# Antibody Fv mutations against a bacterial C-type lysozyme inhibitor domain

A histidine, the only one in the site, sat on a loop of the target, a bacterial C-type lysozyme inhibitor domain-containing protein. The rest of the site combined strands carrying leucines and glutamates with loops carrying a proline, serines and an aspartate. Every structure and outcome here reflects how a computational model saw the interface, and none came from an experiment.

Target sequence: MRTLTLLAASLLLAACSAPEQPMTGTMPGSDRDSHGCIGSAGYQWSPLVNQCVRLFEQGVRLNPTDTSQTSSAFVLFNADQTQAELHLPSGELLALTRQGAEGNWSWQGGDYILFPWKGYVLKSGDKVLYQGE

Starting Fv: VH: EVQLQESGPSLVKPSQTLSLTCSVTGDSVTSGSWSWIRKFPGNKLEYMGYISSSGSTYYHPSLKSRISITRDTSKNQYYLQLNSVTTEDTATYYCASNSTQVWGAGTTVTVSS VL: DIVLTQSPATLSVTPGDSVSLSCRASQSINGFLHWYQQKSHESPRLLIKYADDLESGIPSRFSGSGSGTDFTLSINSVETEDFGMYFCQQVYTDPRTFGGGTKLEIK

Predicted structure:
């Protein structure tokens, strides 16, 4: 049923539960942001989880359904998946709150609804904007 | 860089409809979401609502019966319509980008007989 | 609705002083808080996004801290150009809400 979603969510849980990001700066990491996140190493700050994160590793990639768009959105879940952080290509960050019951979860915030469907689907109003891998 | 500019009347009579235009340059109104915010005398700010990238809207519950936010993508503009205004709607009205938190210059609207 | 309470309402200082402005949320908003400055006859200017991320082009004497319910904007060595209104805004849930503001004025 929606157990595929639980597996994907489990991967996100593992990513969210991963050890703290490395602060080694072993490569050219002189581009640290105000939180010490090394952008050249793919790290950016997440106000949801209060950590430097790599979205490509710890988040769920969402690809645009509009073929004229090339930029992906990303979703990062907190440890118990009660909340998610939506990263839009525009640079906007949104908090999404989990709704529903086990086996039928969605995450909602603003005009956005994220729900499991062959990966994940992100809607705004009635329009599907992004679809996960 | 994104720039926003409000335009519309500075004086509106009670019971009429307030209509404002936000002209956007440096970004598309279909990219991200776009809001209307007003500042009352006494420096109180109220987030009125927004139009999303898909064209869907959100309205503050206290305004929901009177507010409409729309856009014209060919002009790269979005609009505020506030029906049945009273003197309590006297404020400076701003348009703003939710993505970049850039605001327009603001336009002061007085509701008076 | 999430209420943001800013304190103090007015803060009178001499240029060169260091100050802290408080914003307290009625429930947790994690780090989803912005700080704005608004000078007379100007539009609000974003200073700090997401609690502690300094906006590009804003002087480094400005900093933000906090998470959850208690947030602080700090100005190290206030300059004459810093006088004006300061607002916090939560962007955690709709309706997004603003604090009542703190007026920073010359003593």
């Amino acid at each position: 049923m929606r157990t595929l979603t639980l597996l994907a969510a489990s991967l996100l849980l593992a990513a969210c539960s991963a050890p703290e990001q490395p602060m080694t700066g072993t490569m050219p990491g002189s581009d640290r942001d105000s939180h010490g996140c090394i952008g050249s190493a793919g790290y950016q700050w997440s106000p949801l989880v209060n950590q430097c994160v790599r979205l490509f590793e710890q988040g769920v990639r969402l690809n645009p359904t509009d073929t004229s768009q090339t930029s992906s959105a990303f979703v990062l879940f907190n440890a118990d998946q009660t909340q998610a952080e939506l990263h839009l290509p525009s640079g906007e960050l949104l908090a999404l709150t989990r709704q529903g019951a086990e086996g039928n979860w969605s995450w909602q915030g603003g005009d956005y609804i994220l729900f499991p469907w062959k990966g994940y689907v992100l809607k705004s109003g009635d329009k599907v904007l992004y679809q996960g891998e | 860089e994104v720039q926003l500019q409000e335009s519309g009347p500075s004086l509106v009579k009670p019971s009429q409809t307030l209509s404002l235009t936000c002209s956007v340059t440096g970004d598309s109104v279909t990219s991200g979401s776009w809001s209307w915010i007003r500042k009352f005398p006494g420096n109180k700010l109220e987030y009125m609502g927004y139009i999303s990238s898909s064209g869907s809207t959100y309205y503050h519950p206290s305004l929901k019966s009177r507010i409409s936010i729309t856009r014209d993508t060919s002009k790269n503009q979005y609009y505020l319509q506030l029906n049945s205004v009273t003197t309590e709607d006297t404020a400076t009205y701003y348009c703003a980008s939710n993505s970049t938190q850039v605001w327009g210059a603001g336009t002061t609207v007085t509701v008076s007989s | 609705d999430i209420v943001l309470t800013q304190s103090p309402a007015t803060l009178s200082v001499t240029p060169g002083d260091s100050v802290s402005l408080s914003c307290r949320a009625s429930q947790s908003i994690n780090g989803f808080l912005h700080w704005y400055q608004q000078k007379s006859h100007e539009s609000p200017r974003l200073l700090i996004k997401y609690a502690d991320d300094l906006e590009s082009g804003i002087p480094s004497r400005f900093s933000g801290s906090g998470s959850g319910t208690d947030f602080t904007l700090s100005i190290n060595s206030v300059e004459t150009e810093d006088f004006g209104m300061y607002f916090c805004q939560q962007v955690y849930t709709d309706p997004r809400t603003f604090g009542g503001g703190t007026k920073l004025e010359i003593k």

Numbering is sequential along each chain, and antibody residues are marked VH or VL. In the starting model, VL Asp52 hydrogen-bonded to that histidine, target His35. VL Phe32 lay against a largely nonpolar patch, VL Arg96 formed a salt bridge with target Glu92, and CDR-H2 met the target around Asp111 and Ser124. Each candidate was made from, and compared with, the best design so far, called the parent.

## Candidate 1: VH Gly32Ser and VL Phe32Tyr

Our calculations indicated that VH Gly32Ser together with VL Phe32Tyr favored complex formation with the target. VL Phe32, in CDR-L1, had rested against target Pro47, Leu48, Glu85, Leu93, Leu94 and Ala95. Tyrosine kept the contacts with Pro47, Glu85 and Ala95 and added a hydrogen bond to Glu85. Elsewhere, framework VL Ser67 lost its bond to target Asn50.

A ring tipped with a hydroxyl plausibly suited a nonpolar patch bordered by a carboxylate. VH position 32, in CDR-H1, made no lasting target contact as either residue, but neither mutation was tested alone, so the credit could not be assigned. Both were carried forward.

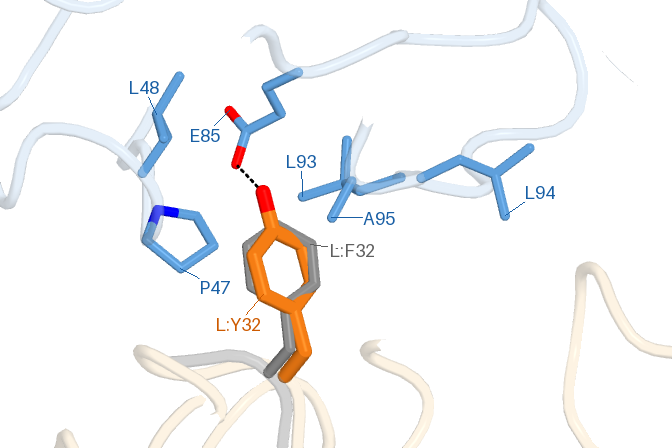
VL Phe32Tyr near target Pro47, Glu85 and Ala95, with the old side chain in gray, the new one in orange and target residues in blue. Only one of the repeated predictions is pictured each time, with dashes for its possible hydrogen bonds; the text counts only contacts that most of the models share.

## Candidate 2: VL Gly31Arg

The VL Gly31Arg mutant looked like an improvement in the predictions. Glycine at this CDR-L1 position had only grazed target Pro47. Arginine lay against Pro47 and Asn50 and hydrogen-bonded to the Pro47 backbone. Its long stem and terminal donors probably let it reach a surface that glycine had left unused.

Other contacts shifted too. VL Asp53 gained contacts with target Ser34 and His35, and VH Ser99 settled against Ser90, while VL Tyr32 lost its packing with Pro47 and VH Ser54 its packing with Lys127. This candidate became the parent.

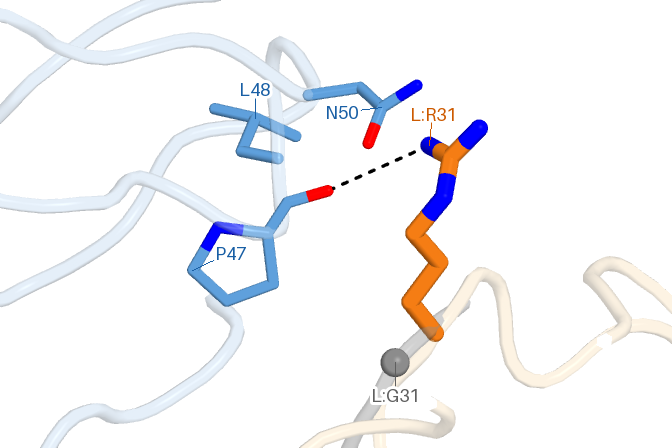
VL Gly31Arg with target Pro47, Leu48 and Asn50.

## Candidate 3: VH Tyr58Phe

With the parent as the baseline, VH Tyr58Phe left predicted affinity about the same. Neither ring at this CDR-H2 position made consistent contact with the target, so removing the hydroxyl apparently cost and gained nothing. The parent was retained.

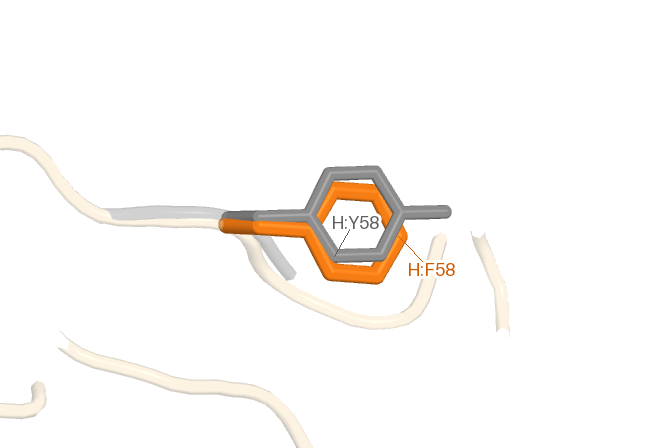
VH Tyr58Phe, with no target residue close enough to be drawn.

## Candidate 4: VL Asp53Ser

Our calculations indicated that VL Asp53Ser favored association with the target. The CDR-L2 aspartate had hydrogen-bonded to target Ser34 and pressed against His35. Serine instead hydrogen-bonded to His35.

Neighboring VL Asp52 already offered that histidine a carboxylate. A small neutral hydroxyl may have fitted better than a second negative charge, which would be costly to strip of water. The mutation was carried forward into the new parent.

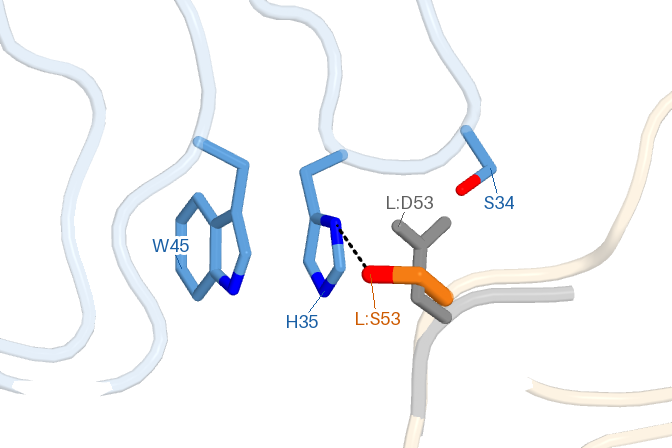
VL Asp53Ser with target Ser34, His35 and Trp45.

## Candidate 5: VL Asp94Met

In the model, the VL Asp94Met mutant looked like a wash. Aspartate in CDR-L3 had just brushed target Gly110, whereas methionine packed against it. VH Ser33 gained a hydrogen bond to target Glu92, VH Tyr50 gained one to Asp111, and VL Tyr32 regained contact with Pro47.

However, VL Arg96 lost its salt bridge to Glu92, and VL Tyr92 no longer packed against Ala95. The gains and losses may have canceled, and the parent stayed as it was.

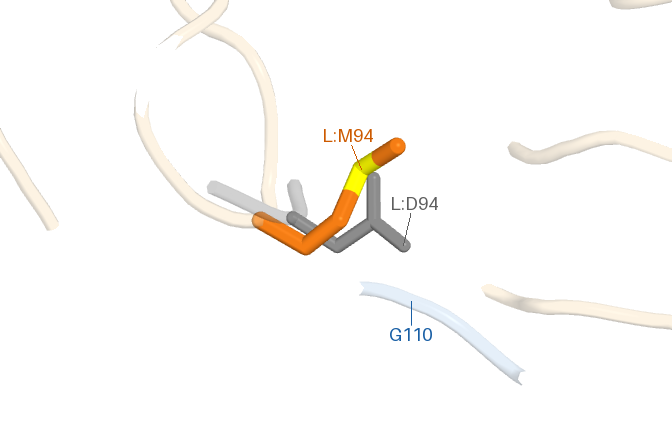
VL Asp94Met with target Gly110.

## Candidate 6: VL Arg96Ser

Relative to the parent, VL Arg96Ser sharply lowered predicted affinity. The CDR-L3 arginine had paired with target Glu92. With serine there, the model could not place the antibody reliably, so no new contacts could be described.

Serine has neither the charge nor the reach for that pairing. Yet candidate 5 had lost the same salt bridge at no net cost, so either its new contacts compensated or the arginine also mattered for its bulk. The mutation was dropped.

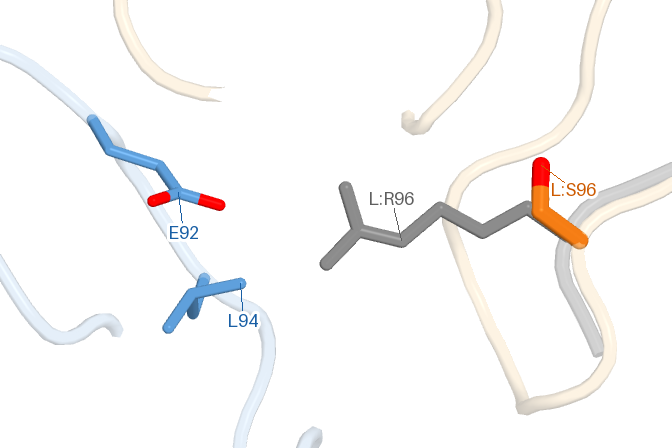
VL Arg96Ser, laid onto the parent's pose, with target Glu92 and Leu94.

## Candidate 7: VL Arg31Leu and VL Ser53Asn

Our calculations indicated that combining VL Arg31Leu and VL Ser53Asn strongly disfavored complex formation. In the parent, VL Arg31 had packed against and hydrogen-bonded to both target Pro47, through its backbone, and Asn50, while VL Ser53 had bonded to His35.

The mutant adopted a different pose, with VL Leu31 grazing target Ile113 and VL Asn53 lying against Phe115 and Trp117. Leucine's inability to form side-chain hydrogen bonds may have loosened the original arrangement, but this candidate could not separate the two effects. Neither mutation was kept.

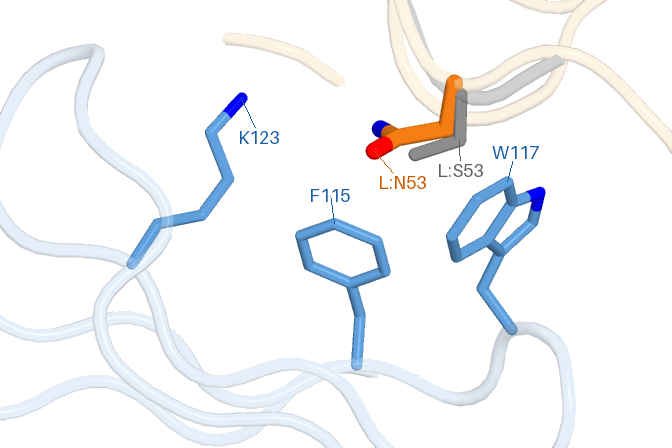
VL Ser53Asn, with the parent laid onto the new pose, near target Phe115, Trp117 and Lys123.

## Candidate 8: VH Ser54Asp

The VH Ser54Asp mutant looked like a step backward in the calculations. The CDR-H2 serine had hydrogen-bonded to target Ser124 and touched Leu129, and aspartate kept only the Leu129 contact. VH Ser56 picked up a bond to Ser124, but VH Ser52 lost its bond to Asp111.

A carboxylate cannot donate a hydrogen bond as serine does, and it was probably unwelcome near target Asp111. It formed no salt bridge with nearby Lys127 in return. The parent was retained.

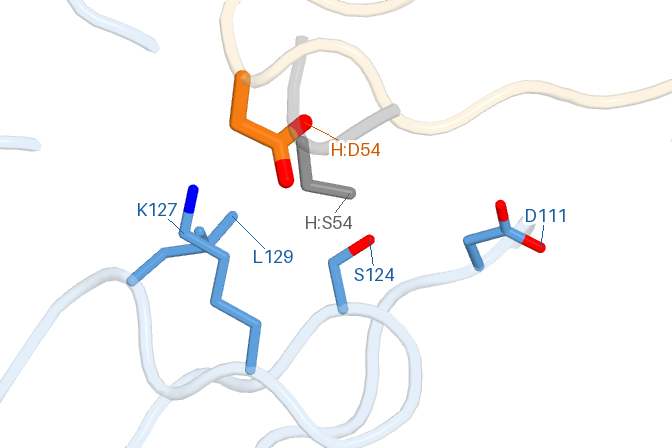
VH Ser54Asp with target Asp111, Ser124, Lys127 and Leu129.

## Candidate 9: VL Leu54Met

Against the parent, VL Leu54Met kept predicted affinity near baseline. This CDR-L2 position hydrogen-bonded to target Ser34 through its own backbone, an interaction available to either residue. Methionine added some packing against Ser34, apparently too little to matter, and was not carried forward.

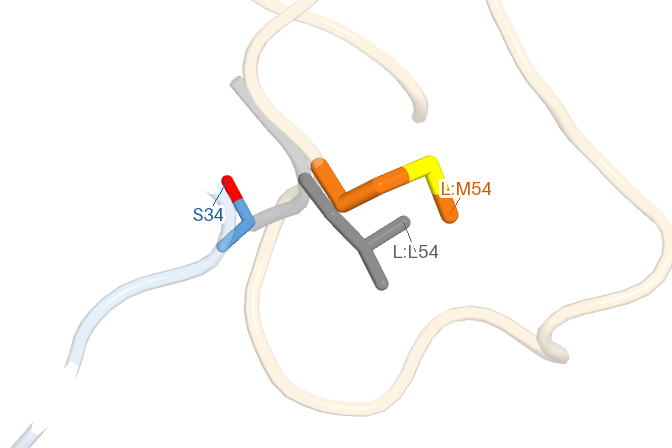
VL Leu54Met with target Ser34.

## Candidate 10: VL Arg31Met

Our calculations indicated that VL Arg31Met strongly disfavored binding to the target. Arginine's hydrogen bonds and packing with target Pro47 and Asn50 gave way to a glancing contact with Pro47, and the pose shifted.

Methionine is long and flexible but lacks the charged, hydrogen-bonding tip. Together with the gain over glycine and the result for the leucine-containing pair, this suggested that the tip mattered more than length alone. The parent kept its arginine.

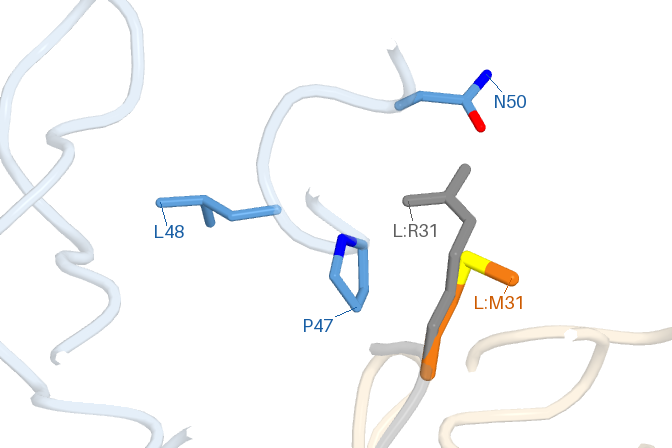
VL Arg31Met with target Pro47, Leu48 and Asn50.

## Candidate 11: VH Ser56Asp

As modelled, the VH Ser56Asp mutant looked like a setback. Serine in CDR-H2 had made only light contact with target Asp111, Ser124 and Gly125. Aspartate hydrogen-bonded to Ser124, and VL Tyr32 regained contact with Pro47, but the new carboxylate sat close to that of Asp111.

Repulsion between the like charges probably outweighed those gains, echoing the result at VH position 54. The mutation was not kept.

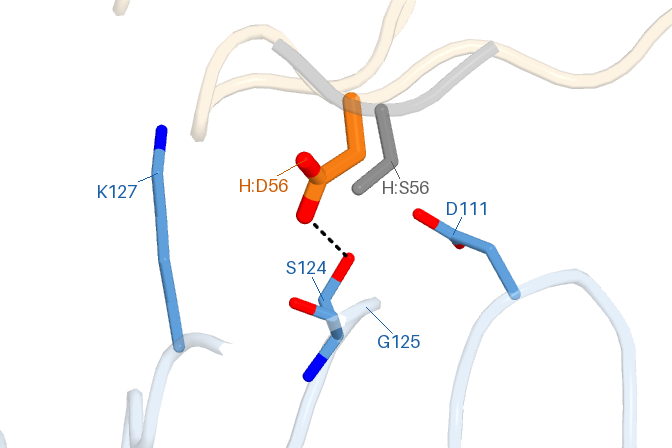
VH Ser56Asp with target Asp111, Ser124, Gly125 and Lys127.

## Candidate 12: VH Ser33Asn and VL Tyr32Leu

With the parent as the baseline, VH Ser33Asn plus VL Tyr32Leu greatly lowered predicted affinity. In CDR-H1, serine had only skimmed target Glu92, whereas asparagine packed against it and hydrogen-bonded to both Glu92 and Tyr112. VL Leu32 kept tyrosine's contact with target Ala95 and added Pro47, but lost the hydrogen bond to Glu85. VL Arg31 also lost its bond to the Pro47 backbone.

The disruption of CDR-L1 was a plausible cause, although the paired mutations left the asparagine's contribution unknown. Both were dropped.

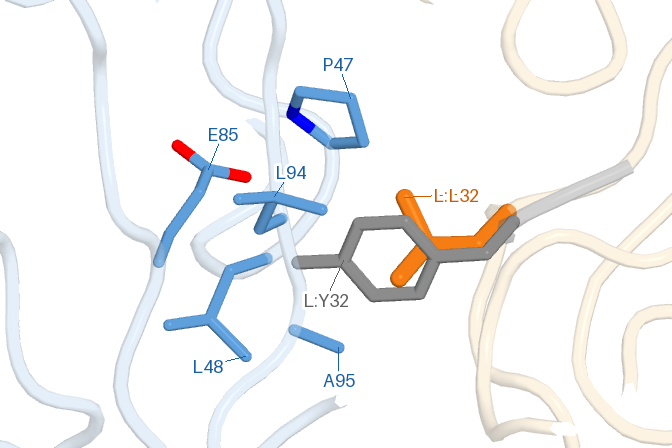
VL Tyr32Leu with target Pro47, Leu48, Glu85, Leu94 and Ala95.

## Candidate 13: VL Ser56Thr

Our calculations indicated that VL Ser56Thr was neutral toward complex formation. Neither residue at this CDR-L2 position held a persistent contact with the target, so the added methyl group presumably had nothing to engage. The parent was unchanged.

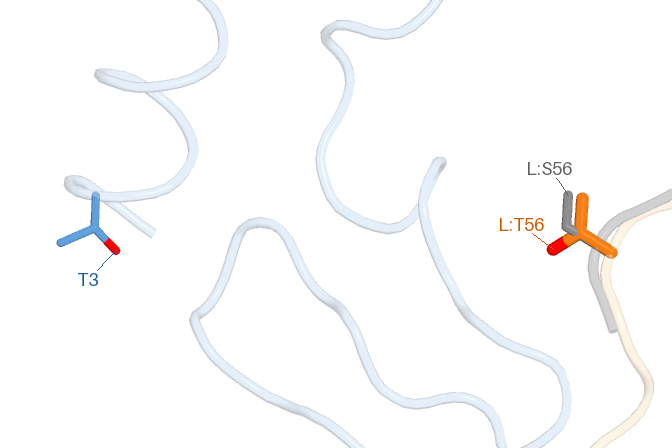
VL Ser56Thr with target Thr3.

## Candidate 14: VH Tyr50His and VL Ser56Pro

The mutant carrying VH Tyr50His and VL Ser56Pro looked about even with the parent in the predictions. VH Tyr50, in CDR-H2, had hydrogen-bonded to the backbone of target Asp111, and histidine also bonded to that residue. VH Ser56 gained a bond to target Ser124, while VH Ser52 lost its bond to Asp111 and VH Ser54 its bond to Ser124.

VL Pro56, like serine, stayed out of steady contact. The polar network seemed to have rearranged without net benefit, and neither mutation was adopted.

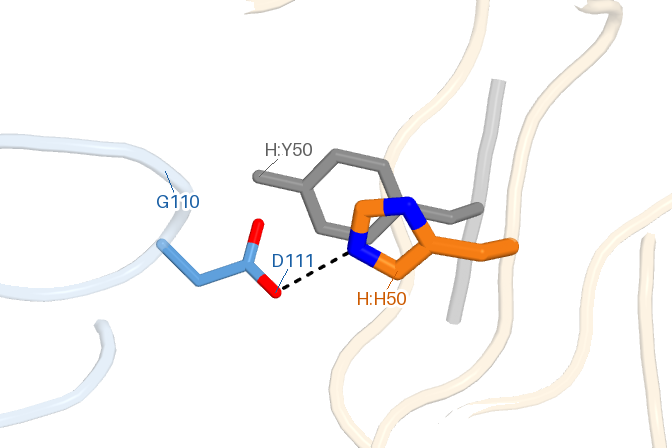
VH Tyr50His with target Gly110 and Asp111.

## The overall best design

The best design was candidate 4, which carried VH Gly32Ser, VL Gly31Arg, VL Phe32Tyr and VL Asp53Ser. It was predicted to be far better than the starting Fv, and its interface was modelled with confidence.

Final Fv: VH: EVQLQESGPSLVKPSQTLSLTCSVTGDSVTSSSWSWIRKFPGNKLEYMGYISSSGSTYYHPSLKSRISITRDTSKNQYYLQLNSVTTEDTATYYCASNSTQVWGAGTTVTVSS VL: DIVLTQSPATLSVTPGDSVSLSCRASQSINRYLHWYQQKSHESPRLLIKYADSLESGIPSRFSGSGSGTDFTLSINSVETEDFGMYFCQQVYTDPRTFGGGTKLEIK

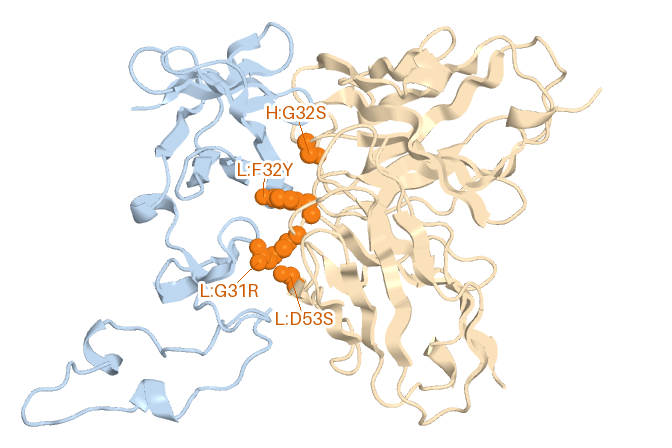
The whole final complex, with the target in pale blue, the Fv in pale orange and side chains that differ from the start as orange spheres.

## What the predictions favored at this site

The predictions favored a long, positively charged hydrogen-bond donor at VL 31, facing target Pro47 and Asn50, and arginine at VL 96, opposite Glu92. Tyrosine at VL 32 supplied a ring for Ala95 and a hydroxyl for Glu85, though it was never varied alone. Target His35 was best served by a small neutral hydroxyl at VL 53 beside VL Asp52. VL Tyr50, at target Pro47 and Leu93, and VL Tyr92, at Gln83 and Ala95, also carried the interface but went untested.

Around target Asp111 and Ser124, the predictions favored neutral polar groups in CDR-H2, notably serines at VH 54 and 56. They argued against aspartate at either position, nonpolar replacements for VL Arg31, and shortening VL Arg96 to serine. The substitutions tried at VH 58 and at VL 54, 56 and 94 made little predicted difference.